Substitutions in a minibinder against a DUF488 family protein

The target is a DUF488 family protein from Alcaligenaceae.

Target sequence: MPYTITLSRIYDAVHEPAGKAARVLTDRLWPRGLSKDELGDIQWLHEASPTSELRKSFHKDDISPEQFQRRYQEQLKHDPDSLLSLMKLARKGELQLLTATHDPQTSYLTVLKQTVIQALLEEDRIHDGNEPSSPVCYAHLMKDEKK

Starting binder sequence: GKRELTPEEKARNEKGNKIRRPAFAVLRPKLRAAYKAYKENPTKETHDAVMGVLNQFIAVDGEAPEDNDEELYTDEDLEIMREVFKEYSKYQ

The predicted pose of the binder on its target:
Amino acid sequence: MPYTITLSRIYDAVHEPAGKAARVLTDRLWPRGLSKDELGDIQWLHEASPTSELRKSFHKDDISPEQFQRRYQEQLKHDPDSLLSLMKLARKGELQLLTATHDPQTSYLTVLKQTVIQALLEEDRIHDGNEPSSPVCYAHLMKDEKK
Amino acid sequence: GKRELTPEEKARNEKGNKIRRPAFAVLRPKLRAAYKAYKENPTKETHDAVMGVLNQFIAVDGEAPEDNDEELYTDEDLEIMREVFKEYSKYQ
């Protein structure tokens, strides 16, 4: 089941009418010149952004694009709350990821999108046929057991 | 990757920084004071006061091009902004 995750500039998105897509800005910094009111229903999930250390290392050419991708994916998996939040939104419908950078298609958002899709597909694979005692099922079972 | 800036882009960035640097220096103590008042007494009025200062930061920050690479927010500025914006809907 393919997921619909799009990448756009925040400065373009604020001029577009609200649609059905969940719209999420994941940059570490607030977009220059846009007030909170101007973002409207756009969510700011800065926790999903690359760390300052990782971003600075990549910006200074201290690490390759491949090294950036691996480290950023490790970050997302190590602190999974932001990844899980994006996965939930992508399951409900279209997810639009936003950034202030000039070209979202060549930004860190490409790695974030890939990571969310990979996690969704892995979760789907587990539920389809060889799930070893699903933790989600455990949570439901634990609540029932305690009554 | 990093892109090399042209001399014209560097000049525009520095012009924006000459505006932003002194303004941030003026706004930062105001932000700290408004935030302290909000934390001591969280009301719509104290939240609105922090929002007012944050909106001035945002407006001044907009004097630089979108891709200006000099980050003038401190970590504490960002933490305040993140907290106050997260609680925005609570005060609507």
């Amino acid at each position: 089941m393919p997921y619909t995750i799009t990448l756009s500039r925040i400065y373009d998105a604020v001029h577009e009418p609200a649609g059905k897509a969940a719209r999420v800005l994941t940059d570490r910094l607030w977009p220059r010149g846009l007030s909170k009111d101007e973002l409207g229903d756009i969510q700011w999930l800065h926790e999903a952004s690359p760390t300052s250390e990782l971003r600075k290392s990549f910006h200074k050419d201290d690490i390759s694009p491949e090294q950036f991708q691996r480290r950023y994916q490790e970050q997302l998996k190590h602190d999974p709350d932001s990844l899980l939040s994006l996965m939930k939104l992508a399951r409900k419908g279209e997810l639009q990821l936003l950034t202030a950078t000039h070209d979202p298609q060549t930004s860190y958002l490409t790695v974030l999108k890939q990571t969310v899709i990979q996690a969704l597909l892995e979760e789907d694979r587990i539920h389809d046929g060889n799930e070893p005692s699903s933790p989600v099922c455990y949570a439901h079972l634990m609540k029932d057991e305690k009554k | 990757g990093k892109r090399e800036l042209t001399p014209e882009e560097k000049a525009r960035n520095e012009k924006g920084n000459k505006i932003r640097r002194p303004a941030f220096a003026v706004l930062r103590p105001k932000l700290r004071a408004a935030y302290k008042a909000y934390k001591e007494n969280p009301t719509k009025e104290t939240h609105d006061a922090v929002m007012g200062v944050l909106n001035q930061f945002i407006a001044v920050d907009g004097e630089a091009p979108e891709d200006n690479d000099e980050e003038l927010y401190t970590d504490e500025d960002l933490e305040i902004m993140r907290e106050v914006f997260k609680e925005y809907s609570k005060y609507q």

All structures and binding changes described here are computed predictions, not measurements.

1. Q: How does the starting binder fare with N13R, D75E and R82Y? A: Predicted affinity falls, so the start remains the running best. In binder helix 3, Y82 keeps the arginine's contacts with target W44, H46 and the R28 backbone but loses its hydrogen bond to H46. Binder E75 gains a salt bridge to target R28, while binder E66 leaves target R9 and Y11. Position 13 makes no lasting contact either way. The losses may outweigh the new bridge.

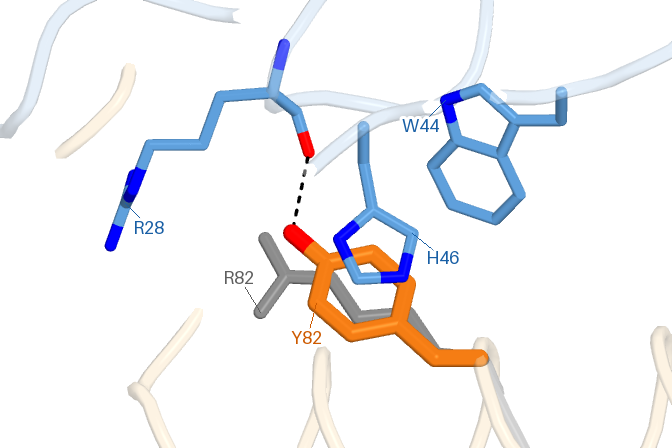
R82Y beside target R28, W44 and H46, with the old side chain gray, the new one orange and target residues blue. Only one of the repeated predictions is pictured each time, with dashes for its possible hydrogen bonds; the description keeps to bonds found in a majority of the models.

2. Q: What follows from E71D with L78Q? A: The mutant comes out behind in the prediction and is dropped. In the binder loop, E71 forms salt bridges with target R28 and R55 and touches L29; the shorter aspartate holds none of these. In helix 3, Q78 stays against target L29 and adds a hydrogen bond to the W30 backbone. The binder also shifts, and its P65 and E66 lose backbone hydrogen bonds to target R32.

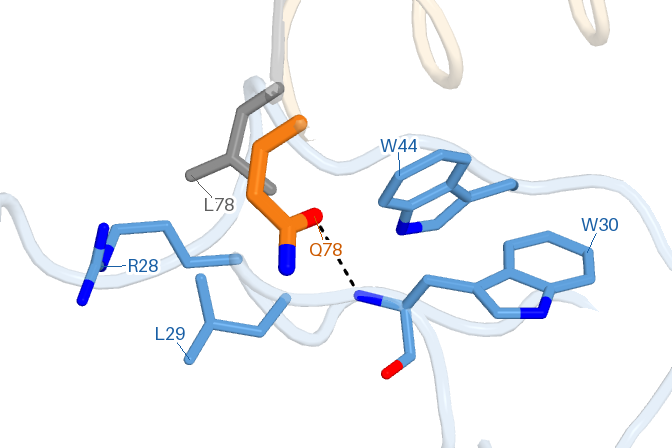
L78Q with target R28, L29, W30 and W44.

3. Q: What do K2Q and A64L, both in loops, do together? A: They are computed to be unfavorable and are not kept. Binder position 2 trades a glancing contact with target H59 for equally faint ones with target F58 and T106, and binder L64 gains a backbone hydrogen bond to target R32. The binder moves: its D75 and L78 engage target R28, but its I58 leaves target G33 and L34, and its N68 loses a bond to R32. This repositioning may be the cost.

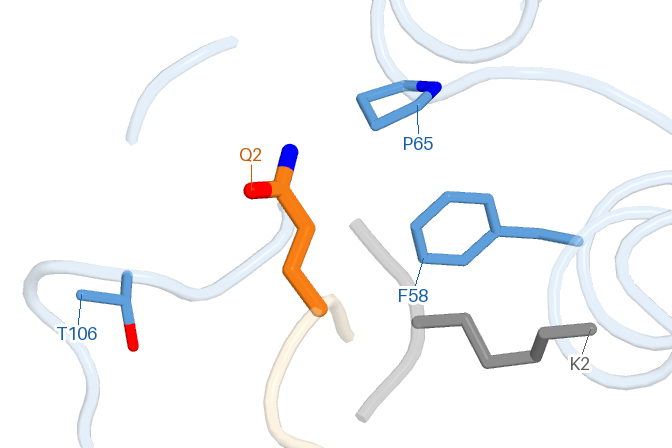
K2Q with target F58, P65 and T106, the old binder laid onto the new pose.

4. Q: What is the effect of N68D in the binder loop? A: Predicted affinity rises, and this mutant becomes the running best. Aspartate keeps the asparagine's backbone hydrogen bond to target R32. A negative charge plausibly suits that arginine, and binder R20 no longer holds a like charge close to it. The gain comes even though binder I58 loses contact with target L34 and binder P65 loses its bond to R32.

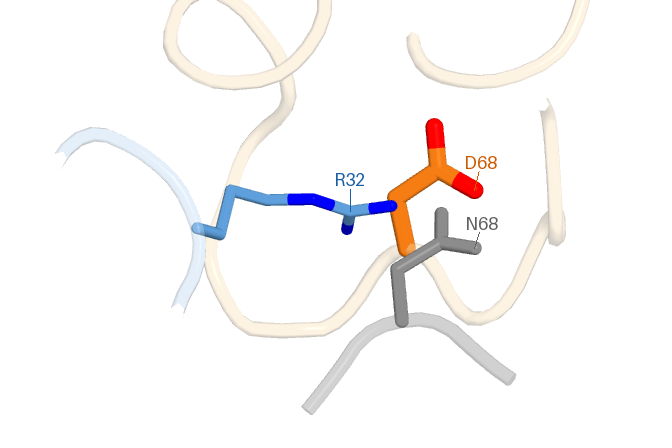
N68D beside target R32.

5. Q: With D68 in place, how do E66D, L78F and Y88E fare? A: They are predicted to be severely damaging and are discarded. In the running best, binder E66 pairs with target R9, binder L78 rests on target L29, and binder Y88 lies against target K36 while hydrogen bonding to D37. The mutant cannot be placed reliably on the target, so its contacts cannot show which substitution is responsible.

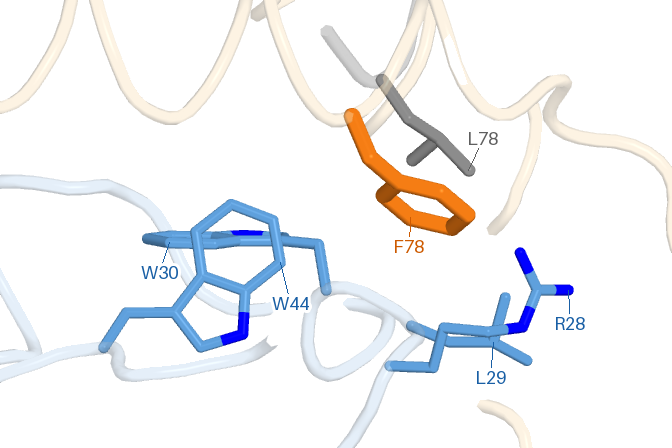
L78F with target R28, L29, W30 and W44.

6. Q: What happens with E66Q, E70W and M81H? A: Predicted affinity falls steeply, and the running best stands. No dependable binding arrangement emerges. Beforehand, binder E66 bridges to target R9, binder E70 makes a backbone hydrogen bond to target R32, and binder M81 nestles against target W30 and W44. Removing loop acids near arginines could hurt, as could putting a polar ring against the tryptophans.

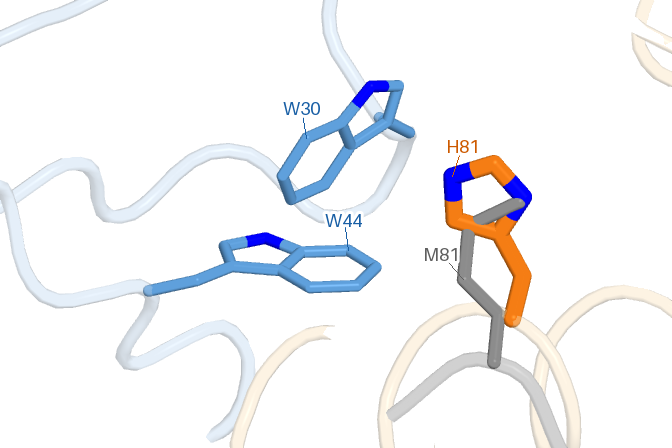
M81H with target W30 and W44, the mutant laid onto the earlier design's pose.

7. Q: How does a mutant with P65V, L78I and R82M compare? A: It comes out far behind in the prediction and is set aside. Binder M82 still touches target W44 and H46 but loses the arginine's hydrogen bonds, a possible cost despite binder I78 reaching beyond target L29 to R28 and H46. Position 65 still only grazes target R32, but binder R20 again approaches that arginine and binder E70 loses its bond to it.

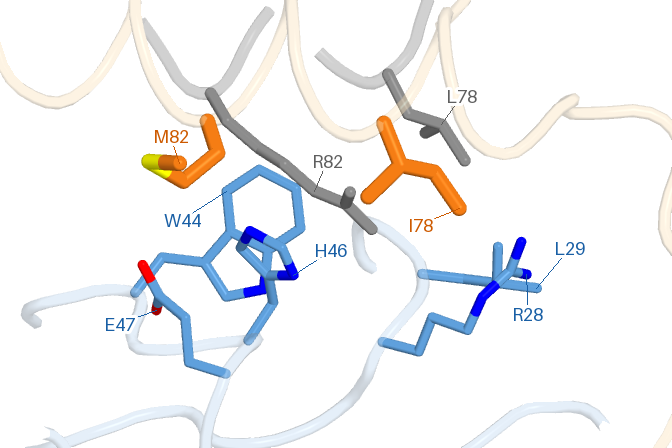
R82M and L78I with target R28, L29, W44, H46 and E47.

8. Q: What results from G62Y, A64Y and E71W? A: The combination is computed to be strongly unfavorable and is not kept. In the running best, binder G62 and A64 sit beside target R32, and binder E71 pairs with target R28 and touches L29. Large aromatic rings may crowd this stretch of helix 2 and loop, though the mutant's placement is too uncertain to tell.

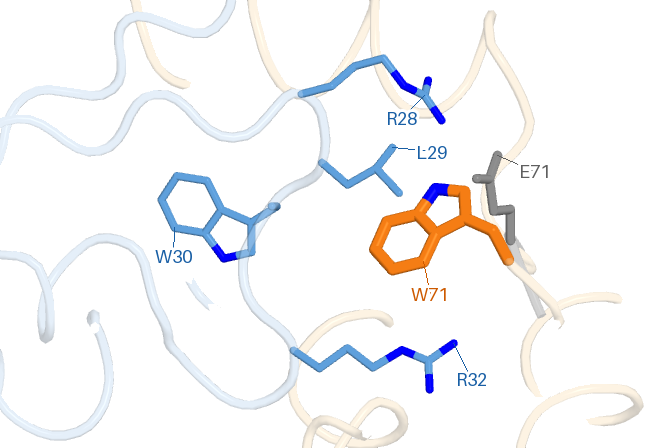
E71W with target R28, L29, W30 and R32.

9. Q: What do E63T and R82Q bring? A: The pair is predicted to be advantageous and joins D68 in the running best. Binder Q82 stays against target W44 and H46, exchanging hydrogen bonds to the R28 backbone and H46 for ones to the H46 backbone and E47. Binder L78 also reaches target W44. Position 63 has no lasting contact before or after, which points toward Q82 without isolating it.

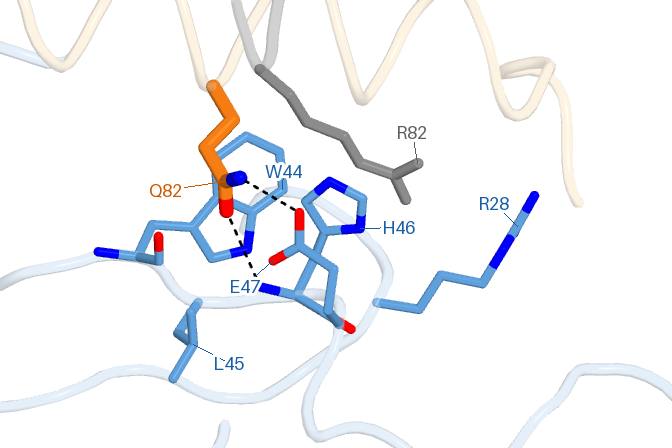
R82Q with target R28, W44, L45, H46 and E47.

10. Q: What is the effect of L78H in binder helix 3? A: Predicted affinity decreases sharply, so leucine stays. It lies against target R28, L29 and W44, whereas histidine keeps only L29. One turn along the helix, binder Q82 loses its hydrogen bonds to target H46 and E47. A polar ring seems a poor fit for this largely nonpolar site and may unsettle its neighbor.

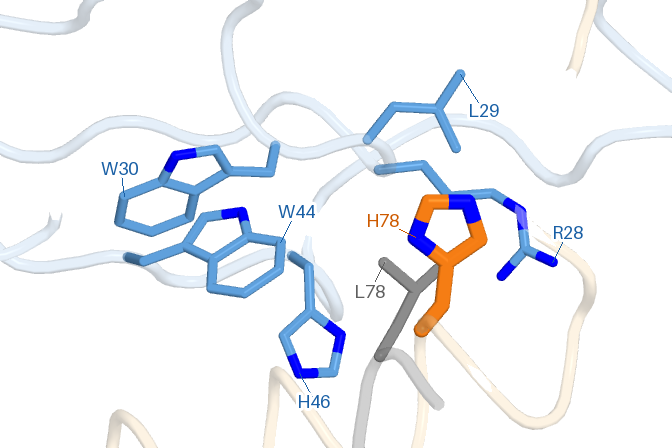
L78H with target R28, L29, W30, W44 and H46.

11. Q: How do D68E and M81Y fare together? A: They are predicted to be very damaging, and neither is carried forward. Binder D68 makes a backbone hydrogen bond to target R32, and binder M81 fits against target W30 and W44. The mutant has no trustworthy modelled complex. A rigid tyrosine may fit less well than flexible methionine, but the longer acid could also contribute.

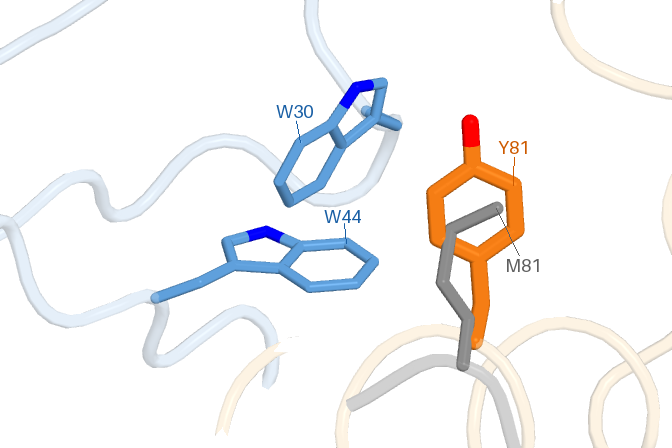
M81Y with target W30 and W44, the mutant laid onto the earlier design's pose.

12. Q: What follows from D61A with E66D? A: Predicted affinity falls a long way, leaving the running best unchanged. In binder helix 2, D61 holds target R32 through a salt bridge, a backbone hydrogen bond and close packing; alanine merely brushes it. Binder D66 forms a new salt bridge with R32, which E66 only skims, but this apparently cannot replace the hold from position 61.

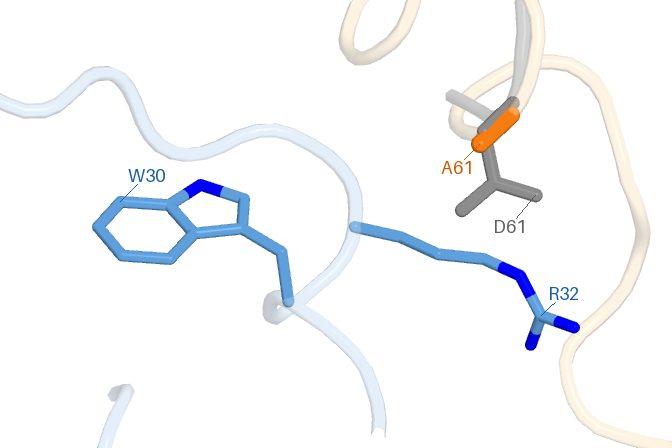
D61A with target W30 and R32.

13. Q: What happens with K2S and G62Y? A: The mutant is computed to be highly unfavorable and is dropped. Binder position 2 just grazes target H59 either way. Binder Y62 presses against target R32 and G33, which glycine scarcely reaches. The contacts do not explain the result, although bulk at this point in helix 2 might introduce strain.

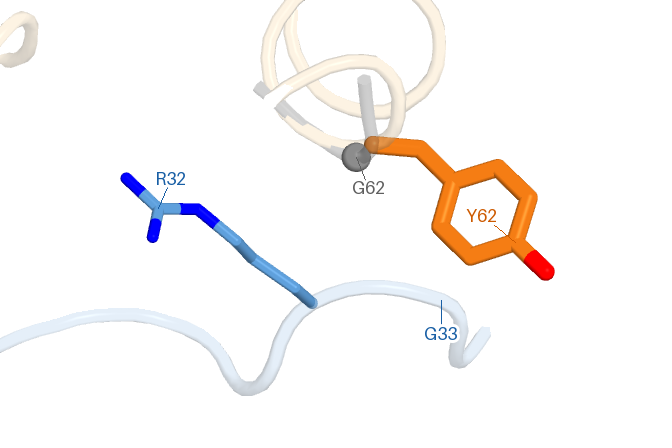
G62Y with target R32 and G33.

14. Q: How does a mutant with H47F, E71V and Q82Y compare? A: It comes out ahead in the prediction and becomes the running best. Binder Y82 gives up the glutamine's hydrogen bonds but spreads across target W44, L45, H46 and E47. Binder V71 trades a salt bridge with target R28 for nonpolar contact with L29, while binder position 47 stays without lasting contact. Broader packing may compensate for the lost polar bonds. Y82 also appears in the unfavorable first mutant, so the accompanying residues seem to matter.

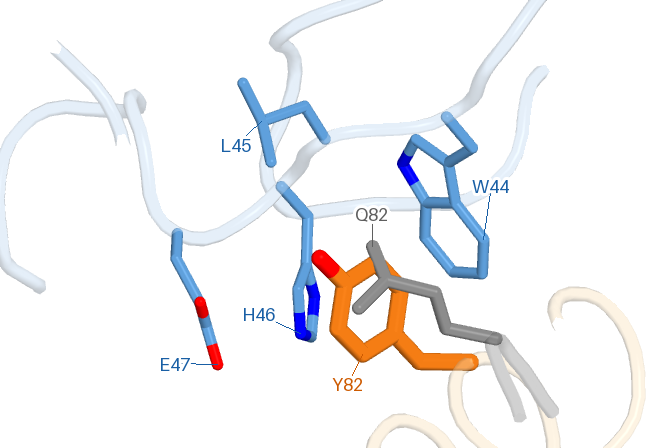
Q82Y with target W44, L45, H46 and E47.

15. Q: What do F47H and Y82R, both returns to starting residues, do? A: Predicted affinity decreases, so the binder keeps F47 and Y82. Binder R82 touches target W44 and H46, hydrogen bonds to H46 and forms a salt bridge with E47, but lacks the ring's packing against L45 and E47. This suggests that coverage matters more here than charge pairing, though an indirect effect of binder position 47, still without lasting contact, remains possible.

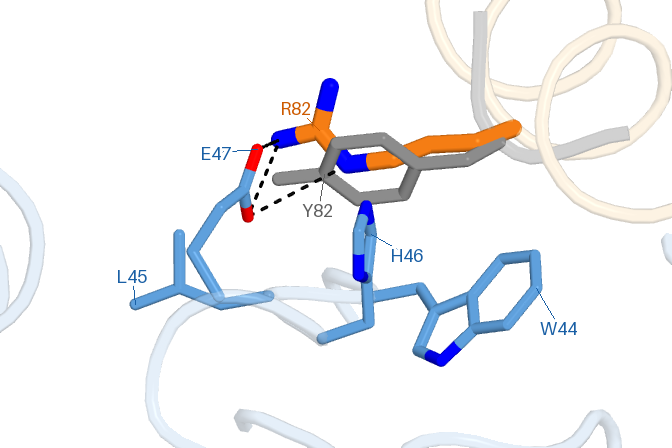
Y82R with target W44, L45, H46 and E47.

16. Q: What results from D48N and S89D? A: They are predicted to be tolerated, with essentially no change, and the running best is retained. Binder positions 48 in helix 2 and 89 in helix 3 have no persistent target contact before or after, which fits the neutral result.

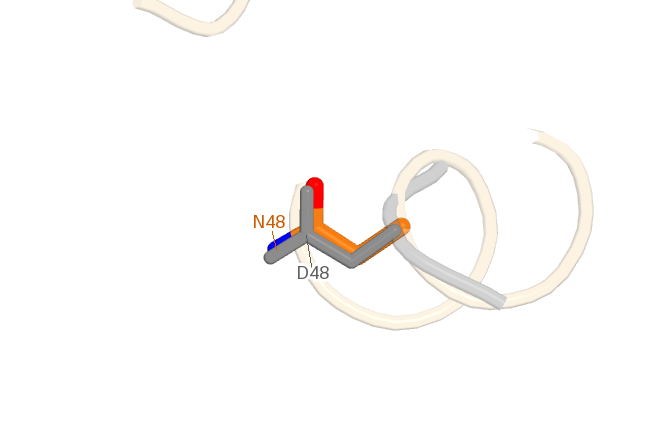
D48N, with no target residue close enough to be drawn.

The overall best is mutant 14, which carries H47F, E63T, N68D, E71V and R82Y relative to the start. It comes out far ahead of the start in the prediction, and its interface is modelled with confidence.

Final binder sequence: GKRELTPEEKARNEKGNKIRRPAFAVLRPKLRAAYKAYKENPTKETFDAVMGVLNQFIAVDGTAPEDDDEVLYTDEDLEIMYEVFKEYSKYQ

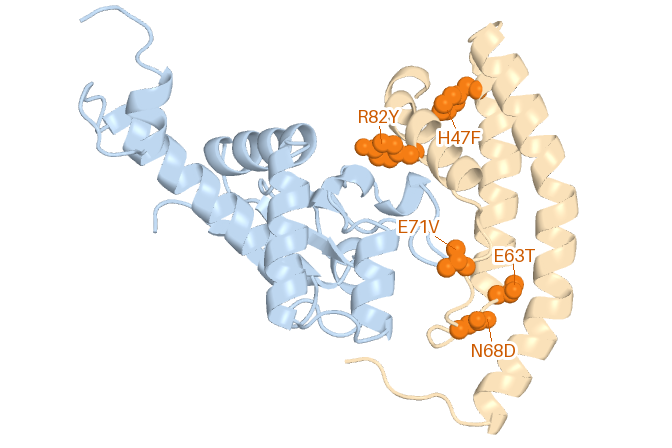
The whole final complex, with the target pale blue, the binder pale orange and side chains that differ from the start as orange spheres.

The predictions favor a binder that surrounds target R32 with acidic and small residues. Binder D61 supplies the salt bridge, D68 and E70 add backbone hydrogen bonds, and A64 sits alongside. N68D is the only gain traced to a single substitution. Further acids, binder E66 and D75, pair with target R9 and R28 respectively.

They also favor nonpolar cover for target L29, W30 and W44. Binder V71 and L78 meet the leucine, while binder I58, M81 and F85 share the tryptophans. In the final setting, tyrosine at binder position 82 suits the stretch from target W44 to E47. Binder E79 hydrogen bonds to target H46, and binder Y88 lies along target K36 and bonds to D37.

The predictions argue most directly against histidine at binder position 78. With less certainty, because the substitutions come in groups, they disfavor removing D61, altering E66, placing bulky residues at 62 or 64, and replacing M81 with a ring. A new salt bridge or hydrogen bond is no assurance of higher predicted affinity when existing contacts are lost along the way.